# Editing a nanobody against a DUF2622 domain-containing protein

The starting design was a 119-residue nanobody, modelled with all three CDR loops against a DUF2622 domain-containing protein from Devosia chinhatensis. All structures and binding effects here were computed, not measured, and may be mistaken.

Target sequence: MHRHTVRIVLYEATMPDYLTLYAEAERLGFTDVIVADDGRLYKMPPGEYDIVSPLNAFAVRELAQMAASATGRNNAVLVTEAGIRTWFNLLPLN

Starting nanobody: QVQLVESGGGLVQAGGTLKLSCAASGSISSLEWMAWYRQAPGKQRELVASITQDGSTSYADSVKGRFTISKDNAENTLYLRMNSLKPEDTAVYYCKAIRIRFGIPTDYWGQGTQVTVSS

Computed backbone of the complex, before any changes:
């Protein structure tokens, strides 16, 4: 299993476009939450997503492009295979 | 809906070994986080060990080097191997899992299994 952090940028997008993105990203296995070692949950920054799958970064990029393309908007996608992640002042969810 | 059932608790002498199991009613490969907690009489429930969906593990300082968390996605089972048991490890041990559906977390708890370590 591999973990990837994914950045998706939609250009000139509206709220309905983001709702389309969220629905497609969820269907493809993305989440917008970081889980800490202690089970604390935090909302990822806007435009950032998490995925755990057997796929490599190139295949994950294709999934993210599929979700972004469903909006019909110009977009950019960056995929990083996650190592150690740390954060400050993210919204707690639990 | 995921149900969790612990087993493998019992009475053991100090220095002994036990292996706890937590059987899940469904696939655990999609669970973002699983853990063992314990609660001794009169104390608050505490986190003992955790494992993420991608297999990263973490331990409370009191059990590091003695306890090992693992999971088997094919058997849908979480394990806790407890070596060098001490009387202070006496507690009810609980299995916990978290599922996340796009910003919506759900917690699942087992009913617990008793571990008693005699001196």
């Amino acid at each position: 299993m591999h973990r990837h952090t994914v950045r998706i940028v939609l250009y000139e997008a509206t709220m309905p476009d983001y709702l389309t993105l969220y629905a497609e990203a969820e269907r493809l296995g993305f989440t917008d939450v970081i889980v800490a070692d202690d089970g604390r949950l935090y909302k990822m920054p806007p435009g950032e997503y998490d995925i755990v799958s057997p796929l490599n970064a190139f295949a994950v990029r294709e999934l993210a492009q599929m979700a972004a393309s469903a909006t019909g908007r110009n977009n950019a996608v960056l995929v990083t295979e996650a190592g150690i992640r740390t954060w400050f002042n993210l919204l707690p969810l639990n | 809906q995921v149900q969790l059932v612990e087993s493998g608790g019992g009475l053991v002498q100090a220095g002994g070994t036990l292996k706890l199991s937590c059987a899940a009613s469904g696939s655990i490969s999609s669970l973002e986080w699983m853990a063992w907690y314990r609660q001794a009489p009169g104390k608050q429930r505490e986190l003992v060990a955790s494992i993420t969906q991608d297999g990263s593990t973490s331990y409370a300082d009191s059990v590091k080097g003695r306890f090992t968390i693992s999971k088997d996605n094919a058997e849908n089972t979480l394990y806790l191997r407890m070596n060098s048991l001490k009387p202070e490890d006496t507690a009810v041990y609980y299995c916990k899992a978290i599922r996340i559906r796009f910003g919506i977390p759900t917690d699942y708890w087992g009913q617990g299994t008793q571990v008693t370590v005699s001196s």

Numbering is sequential along each chain, without an antibody scheme. The binder's Trp33, Leu47, Ser50 and Ser58 gathered around the target segment from Val35 to Gly39, while its Gln53 and Asp54 met target Val52. CDR3 reached from target Val33 and Leu41 to the helix bearing Tyr22 and Glu26.

## Round 1: serine in place of Asp54

Predicted affinity fell sharply with serine in place of Asp54. This CDR2 aspartate had formed a salt bridge with target Arg3 and rested against Val52. The variant could not be placed reliably, perhaps because a short, neutral serine cannot pair with arginine's charge.

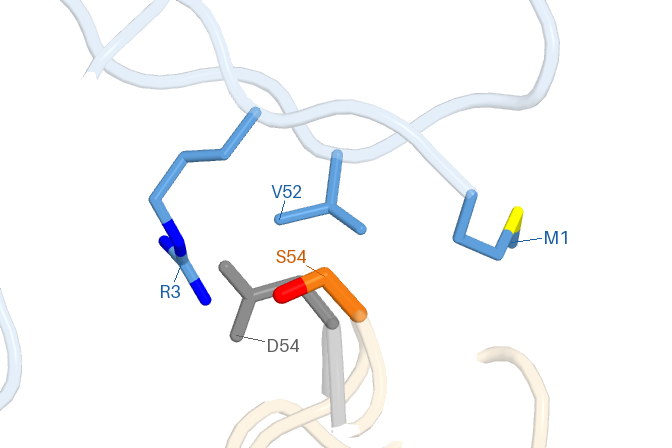
Serine (orange) in place of Asp54 (gray), with target Met1, Arg3 and Val52 in blue. In every panel, a dashed line is a polar contact in that particular model; the text counts only contacts that most of the models share.

## Round 2: arginine in place of Trp33

Arginine in place of Trp33 was predicted to leave the nanobody binding far less tightly. The CDR1 tryptophan had lain against target Val35, Asp38 and Gly39 and hydrogen-bonded to the backbone of Ala36 and Asp37. No dependable complex emerged, suggesting that a positive charge near these aspartates could not replace the broad ring.

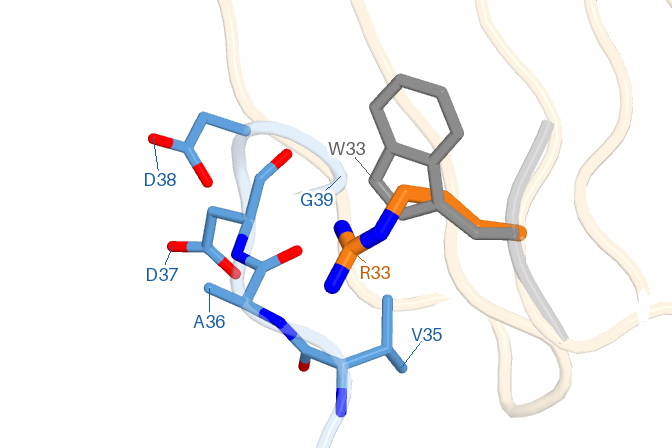
Arginine in place of Trp33, overlaid on the earlier pose beside target Val35 to Gly39.

## Round 3: glutamine in place of Trp33

Glutamine in place of Trp33 greatly diminished computed binding. Glutamine can donate hydrogen bonds, but offers no aromatic face to target Val35 and Gly39. The binder's position was again uncertain, consistent with a need for the ring itself.

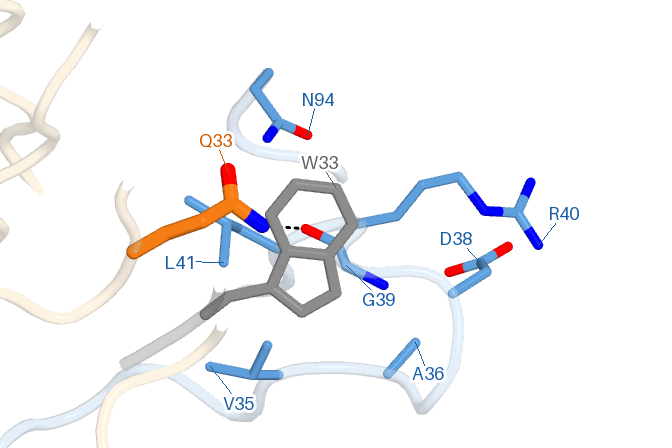
Glutamine in place of Trp33, with target residues including Val35, Asp38 and Gly39.

## Round 4: aspartate in place of Ser58

With aspartate in place of Ser58, the nanobody was expected to bind much less tightly. This CDR2 serine had sat against target Asp37. Repulsion between neighbouring carboxylates may explain why the variant found no convincing fit.

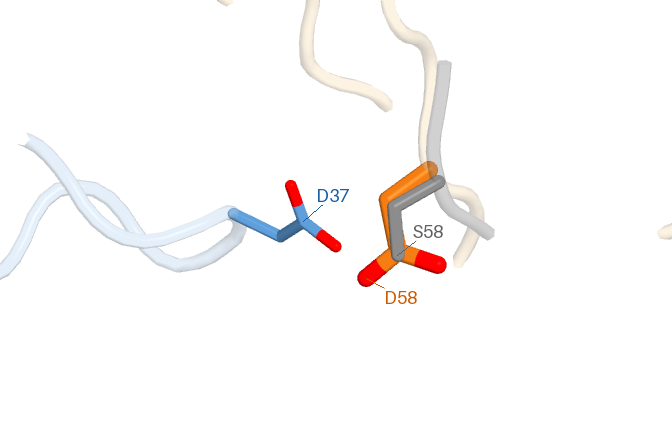
Aspartate in place of Ser58, with target Asp37.

## Round 5: histidine in place of Phe102

The prediction for histidine in place of Phe102 was, in short, far worse. The CDR3 phenylalanine had nestled among target Tyr22, Ala25, Glu26, Phe30, Thr31, Asp32 and Tyr49. The variant's placement was unresolved, and the more polar ring may have suited this partly aromatic site poorly.

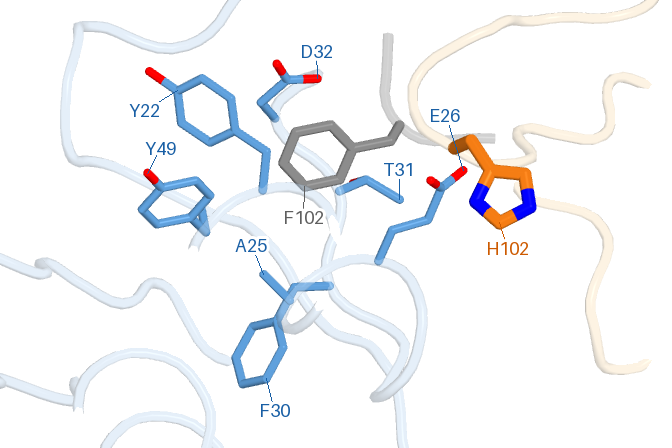
Histidine in place of Phe102, overlaid on the earlier pose near target Tyr22, Phe30 and Tyr49.

## Round 6: leucine in place of Phe102

Modelled binding strength grew with leucine in place of Phe102, and this became the working design. Leucine kept only Glu26 of the ring's packing partners, but backbone hydrogen bonds now linked it to target Tyr22 and Glu26. The binder's Gly103 switched its backbone hydrogen bond from target Asp32 to Tyr22. A smaller, still hydrophobic side chain apparently let the loop resettle.

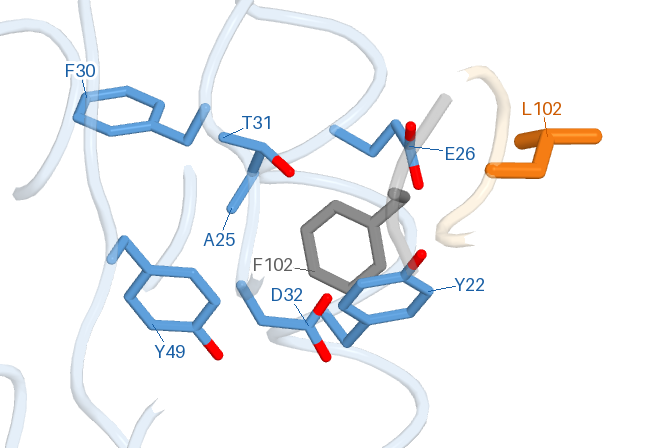
Leucine in place of Phe102, with target residues including Tyr22, Glu26 and Asp32.

## Round 7: tyrosine in place of Asp54

Predicted affinity dropped steeply with tyrosine in place of Asp54. Aspartate had still been paired with target Arg3 beside Val52, whereas the variant had no trustworthy binding geometry. Lost charge and added bulk could both have contributed.

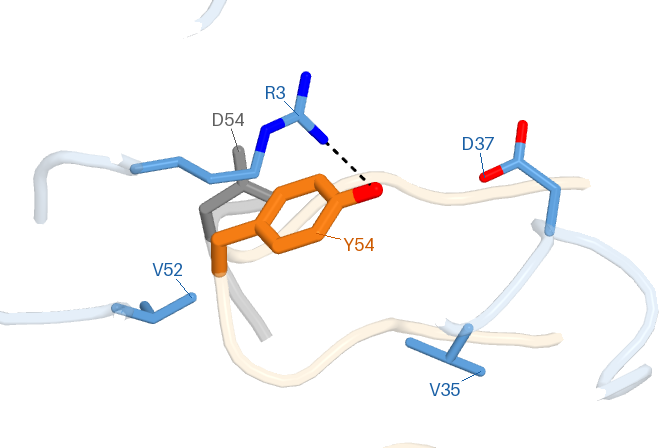
Tyrosine in place of Asp54, with target Arg3, Val35, Asp37 and Val52.

## Round 8: histidine in place of Glu32

Histidine in place of Glu32 left the nanobody binding more tightly in the prediction, and joined the working design. The CDR1 glutamate had only grazed target Val35, and histidine lightly brushed both Val35 and Thr31. Such faint contacts do not explain the gain, though removing a negative charge near an acidic target surface may have helped.

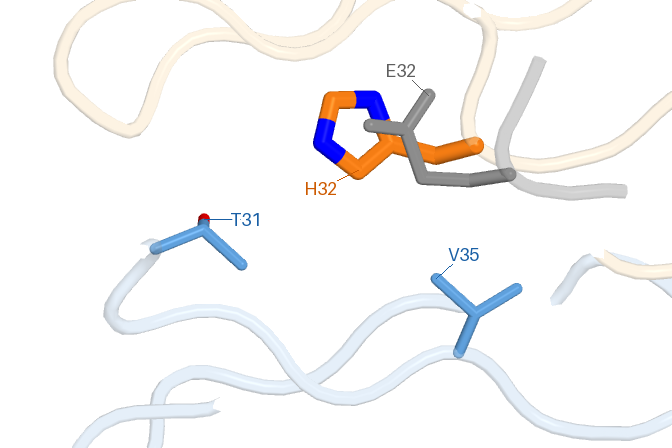
Histidine in place of Glu32, with target Thr31 and Val35.

## Round 9: asparagine in place of Leu102

Asparagine in place of Leu102 diminished computed binding. The backbone hydrogen bond to target Glu26 survived, but the bond to Tyr22 and the packing against Glu26 did not. As the two side chains are similar in size, leucine's nonpolar character probably mattered.

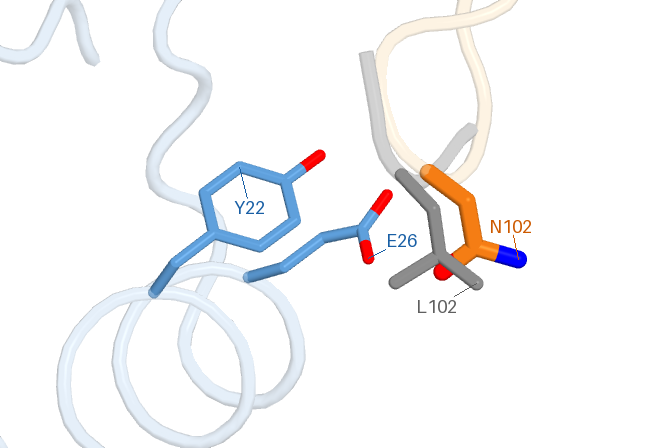
Asparagine in place of Leu102, with target Tyr22 and Glu26.

## Round 10: arginine in place of Ile100

With arginine in place of Ile100, the nanobody was expected to bind far more weakly. This CDR3 isoleucine had covered target Val33 and Leu41, a hydrophobic patch on the strands. The variant could not be positioned with confidence, plausibly because burying a charge there is costly.

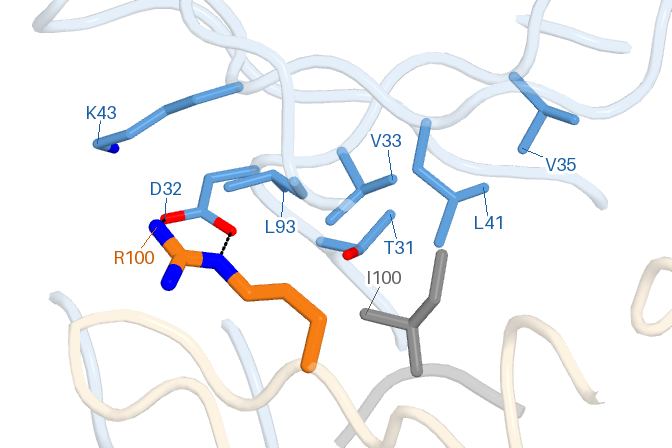
Arginine in place of Ile100, with target residues including Val33, Leu41 and Lys43.

## Round 11: glutamate in place of Pro105

The computed verdict on glutamate in place of Pro105 was much worse. Glutamate kept proline's contact with target Leu41 and added a hydrogen bond to Asn94, while the binder's Trp33 gained contacts with target Ala36 and Asp37. These additions do not account for the loss. Proline may have braced CDR3, or better matched the nonpolar leucine.

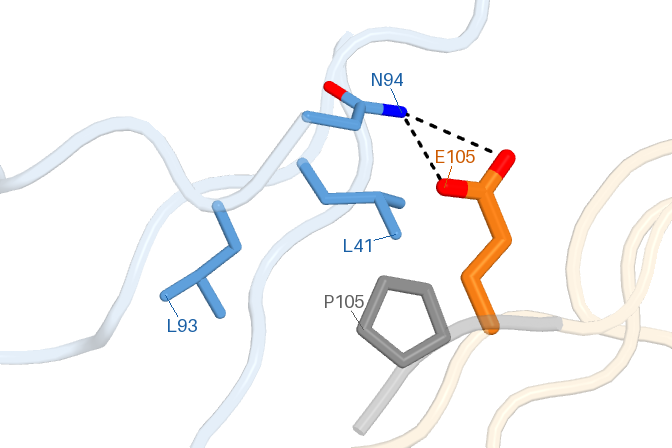
Glutamate in place of Pro105, with target Leu41, Leu93 and Asn94.

## Round 12: asparagine in place of Asp54

Modelled binding strength shrank with asparagine in place of Asp54. The amide still lay against target Arg3 and Val52, but a hydrogen bond to Arg3 replaced the salt bridge. The loss was milder than those with serine or tyrosine, suggesting that both shape and charge counted.

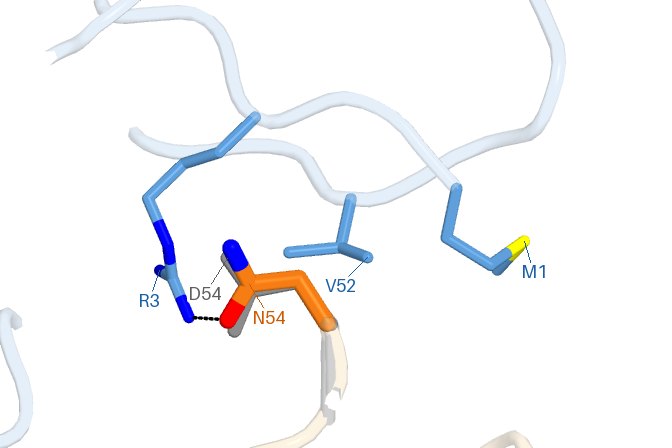
Asparagine in place of Asp54, with target Met1, Arg3 and Val52.

## Round 13: tyrosine in place of Ser50

Predicted affinity went down greatly with tyrosine in place of Ser50. The small CDR2 serine had hydrogen-bonded to the backbone of target Asp37. No reliable arrangement was found with tyrosine, whose ring probably crowded that target loop.

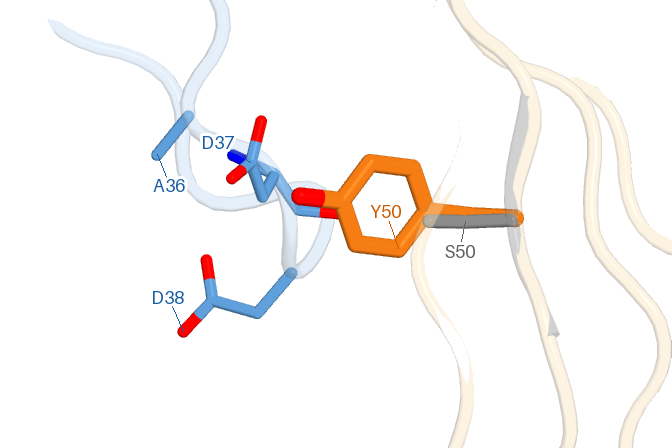
Tyrosine in place of Ser50, overlaid on the earlier pose beside target Ala36, Asp37 and Asp38.

## Round 14: serine in place of Gly103

Serine in place of Gly103 was predicted to leave the nanobody binding far more tightly, and entered the working design. Glycine's backbone hydrogen bond to target Tyr22 gave way to a hydrogen bond between serine and target Asp32.

Elsewhere, the binder's His32 and Ile100 settled against target Thr31, and its Arg101 against target Glu26. Binder Ile98 left target Gly39, and binder Leu102 lost its backbone bonds to target Tyr22 and Glu26. A hydroxyl is a good partner for a carboxylate, and may have anchored CDR3 in a more favorable position.

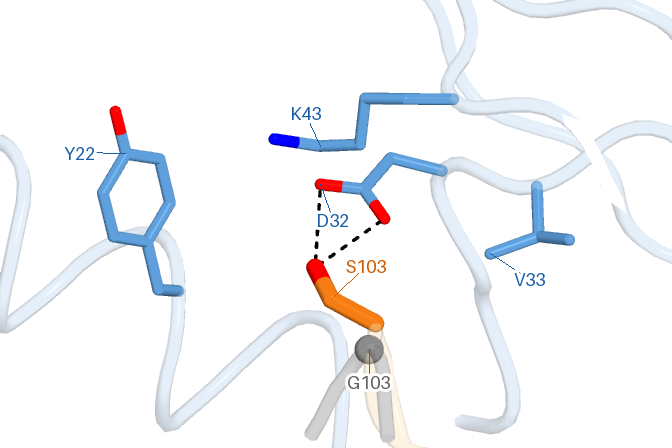
Serine in place of Gly103, with target Tyr22, Asp32, Val33 and Lys43.

## Round 15: threonine in place of Ser103

Computed binding was essentially unaffected by threonine in place of Ser103, so the working design kept serine. Threonine preserved the hydrogen bond to target Asp32 and added packing against Asp32 and Lys43. The shared hydroxyl seemed to matter more than the extra methyl group.

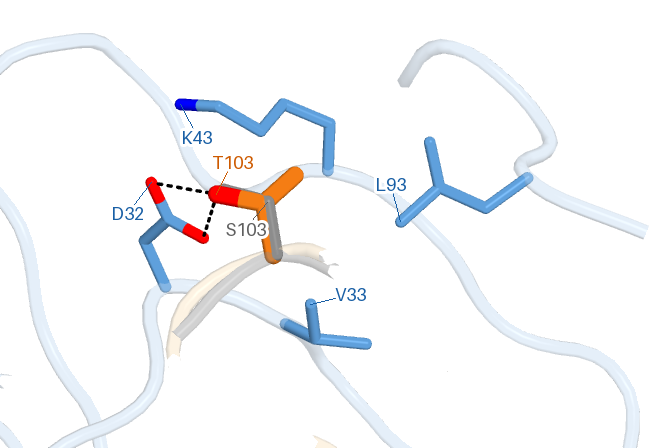
Threonine in place of Ser103, with target Asp32, Val33, Lys43 and Leu93.

## Round 16: methionine in place of Ser103

With methionine in place of Ser103, the nanobody was expected to bind much less tightly. Methionine lost the hydrogen bond to target Asp32 and lay among Tyr22, Glu26, Thr31, Asp32 and Tyr49, the site used by the binder's Leu102.

On the binder, Trp33 and Ile98 gained contacts, but Ile100, Arg101 and Leu102 parted from target Leu41, Glu26 and Tyr22, respectively. The long side chain probably competed with its neighbour and displaced the loop.

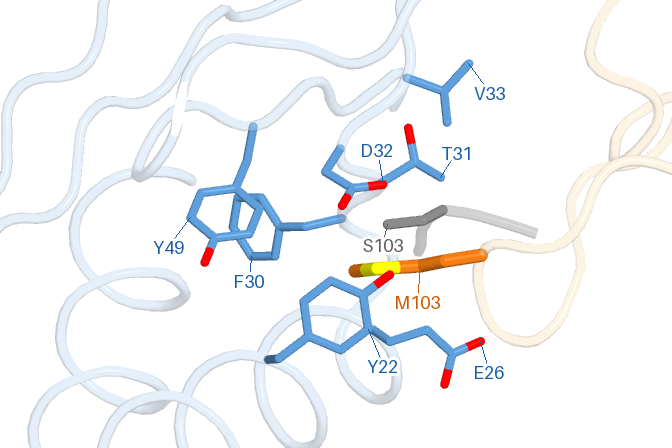
Methionine in place of Ser103, with target residues including Tyr22, Glu26, Asp32 and Tyr49.

## The final design

The best design came from round 14, carrying histidine in place of Glu32, leucine in place of Phe102 and serine in place of Gly103. Its predicted binding was far better than that of the start, and its interface was modelled with confidence.

Final nanobody: QVQLVESGGGLVQAGGTLKLSCAASGSISSLHWMAWYRQAPGKQRELVASITQDGSTSYADSVKGRFTISKDNAENTLYLRMNSLKPEDTAVYYCKAIRIRLSIPTDYWGQGTQVTVSS

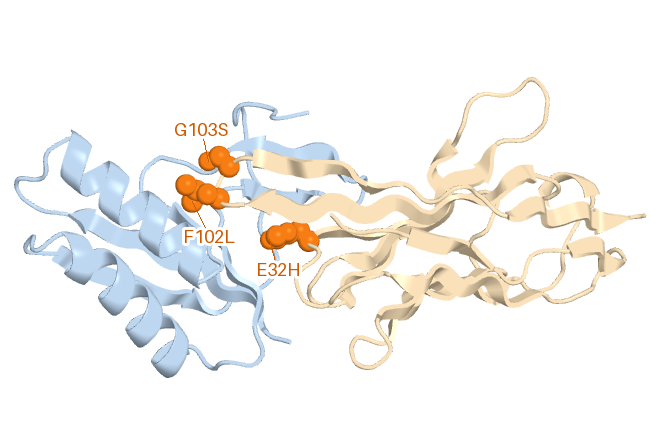
The final complex, with the target pale blue, the binder pale orange and the side chains that differ from the start as orange spheres.

## What this target wants from a binder

Around the target's Val35 to Gly39 segment, the predictions favor tryptophan at binder position 33 and small, neutral serines at 50 and 58. They favor aspartate at 54 to pair with target Arg3, and histidine over glutamate at 32. In CDR3, they favor nonpolar Ile100 and Pro105 against target Leu41, leucine at 102 beside the target helix, and a small hydroxyl side chain at 103, serine or threonine, to bond with target Asp32.

The predictions argue against losing the binder's ring at 33 or its charge at 54, and against placing charge at 100 or 105 or an acid at 58. They also disfavor polar side chains at 102 and bulky ones at 50 or 103, even where, as at 103, the larger residue touches more of the target.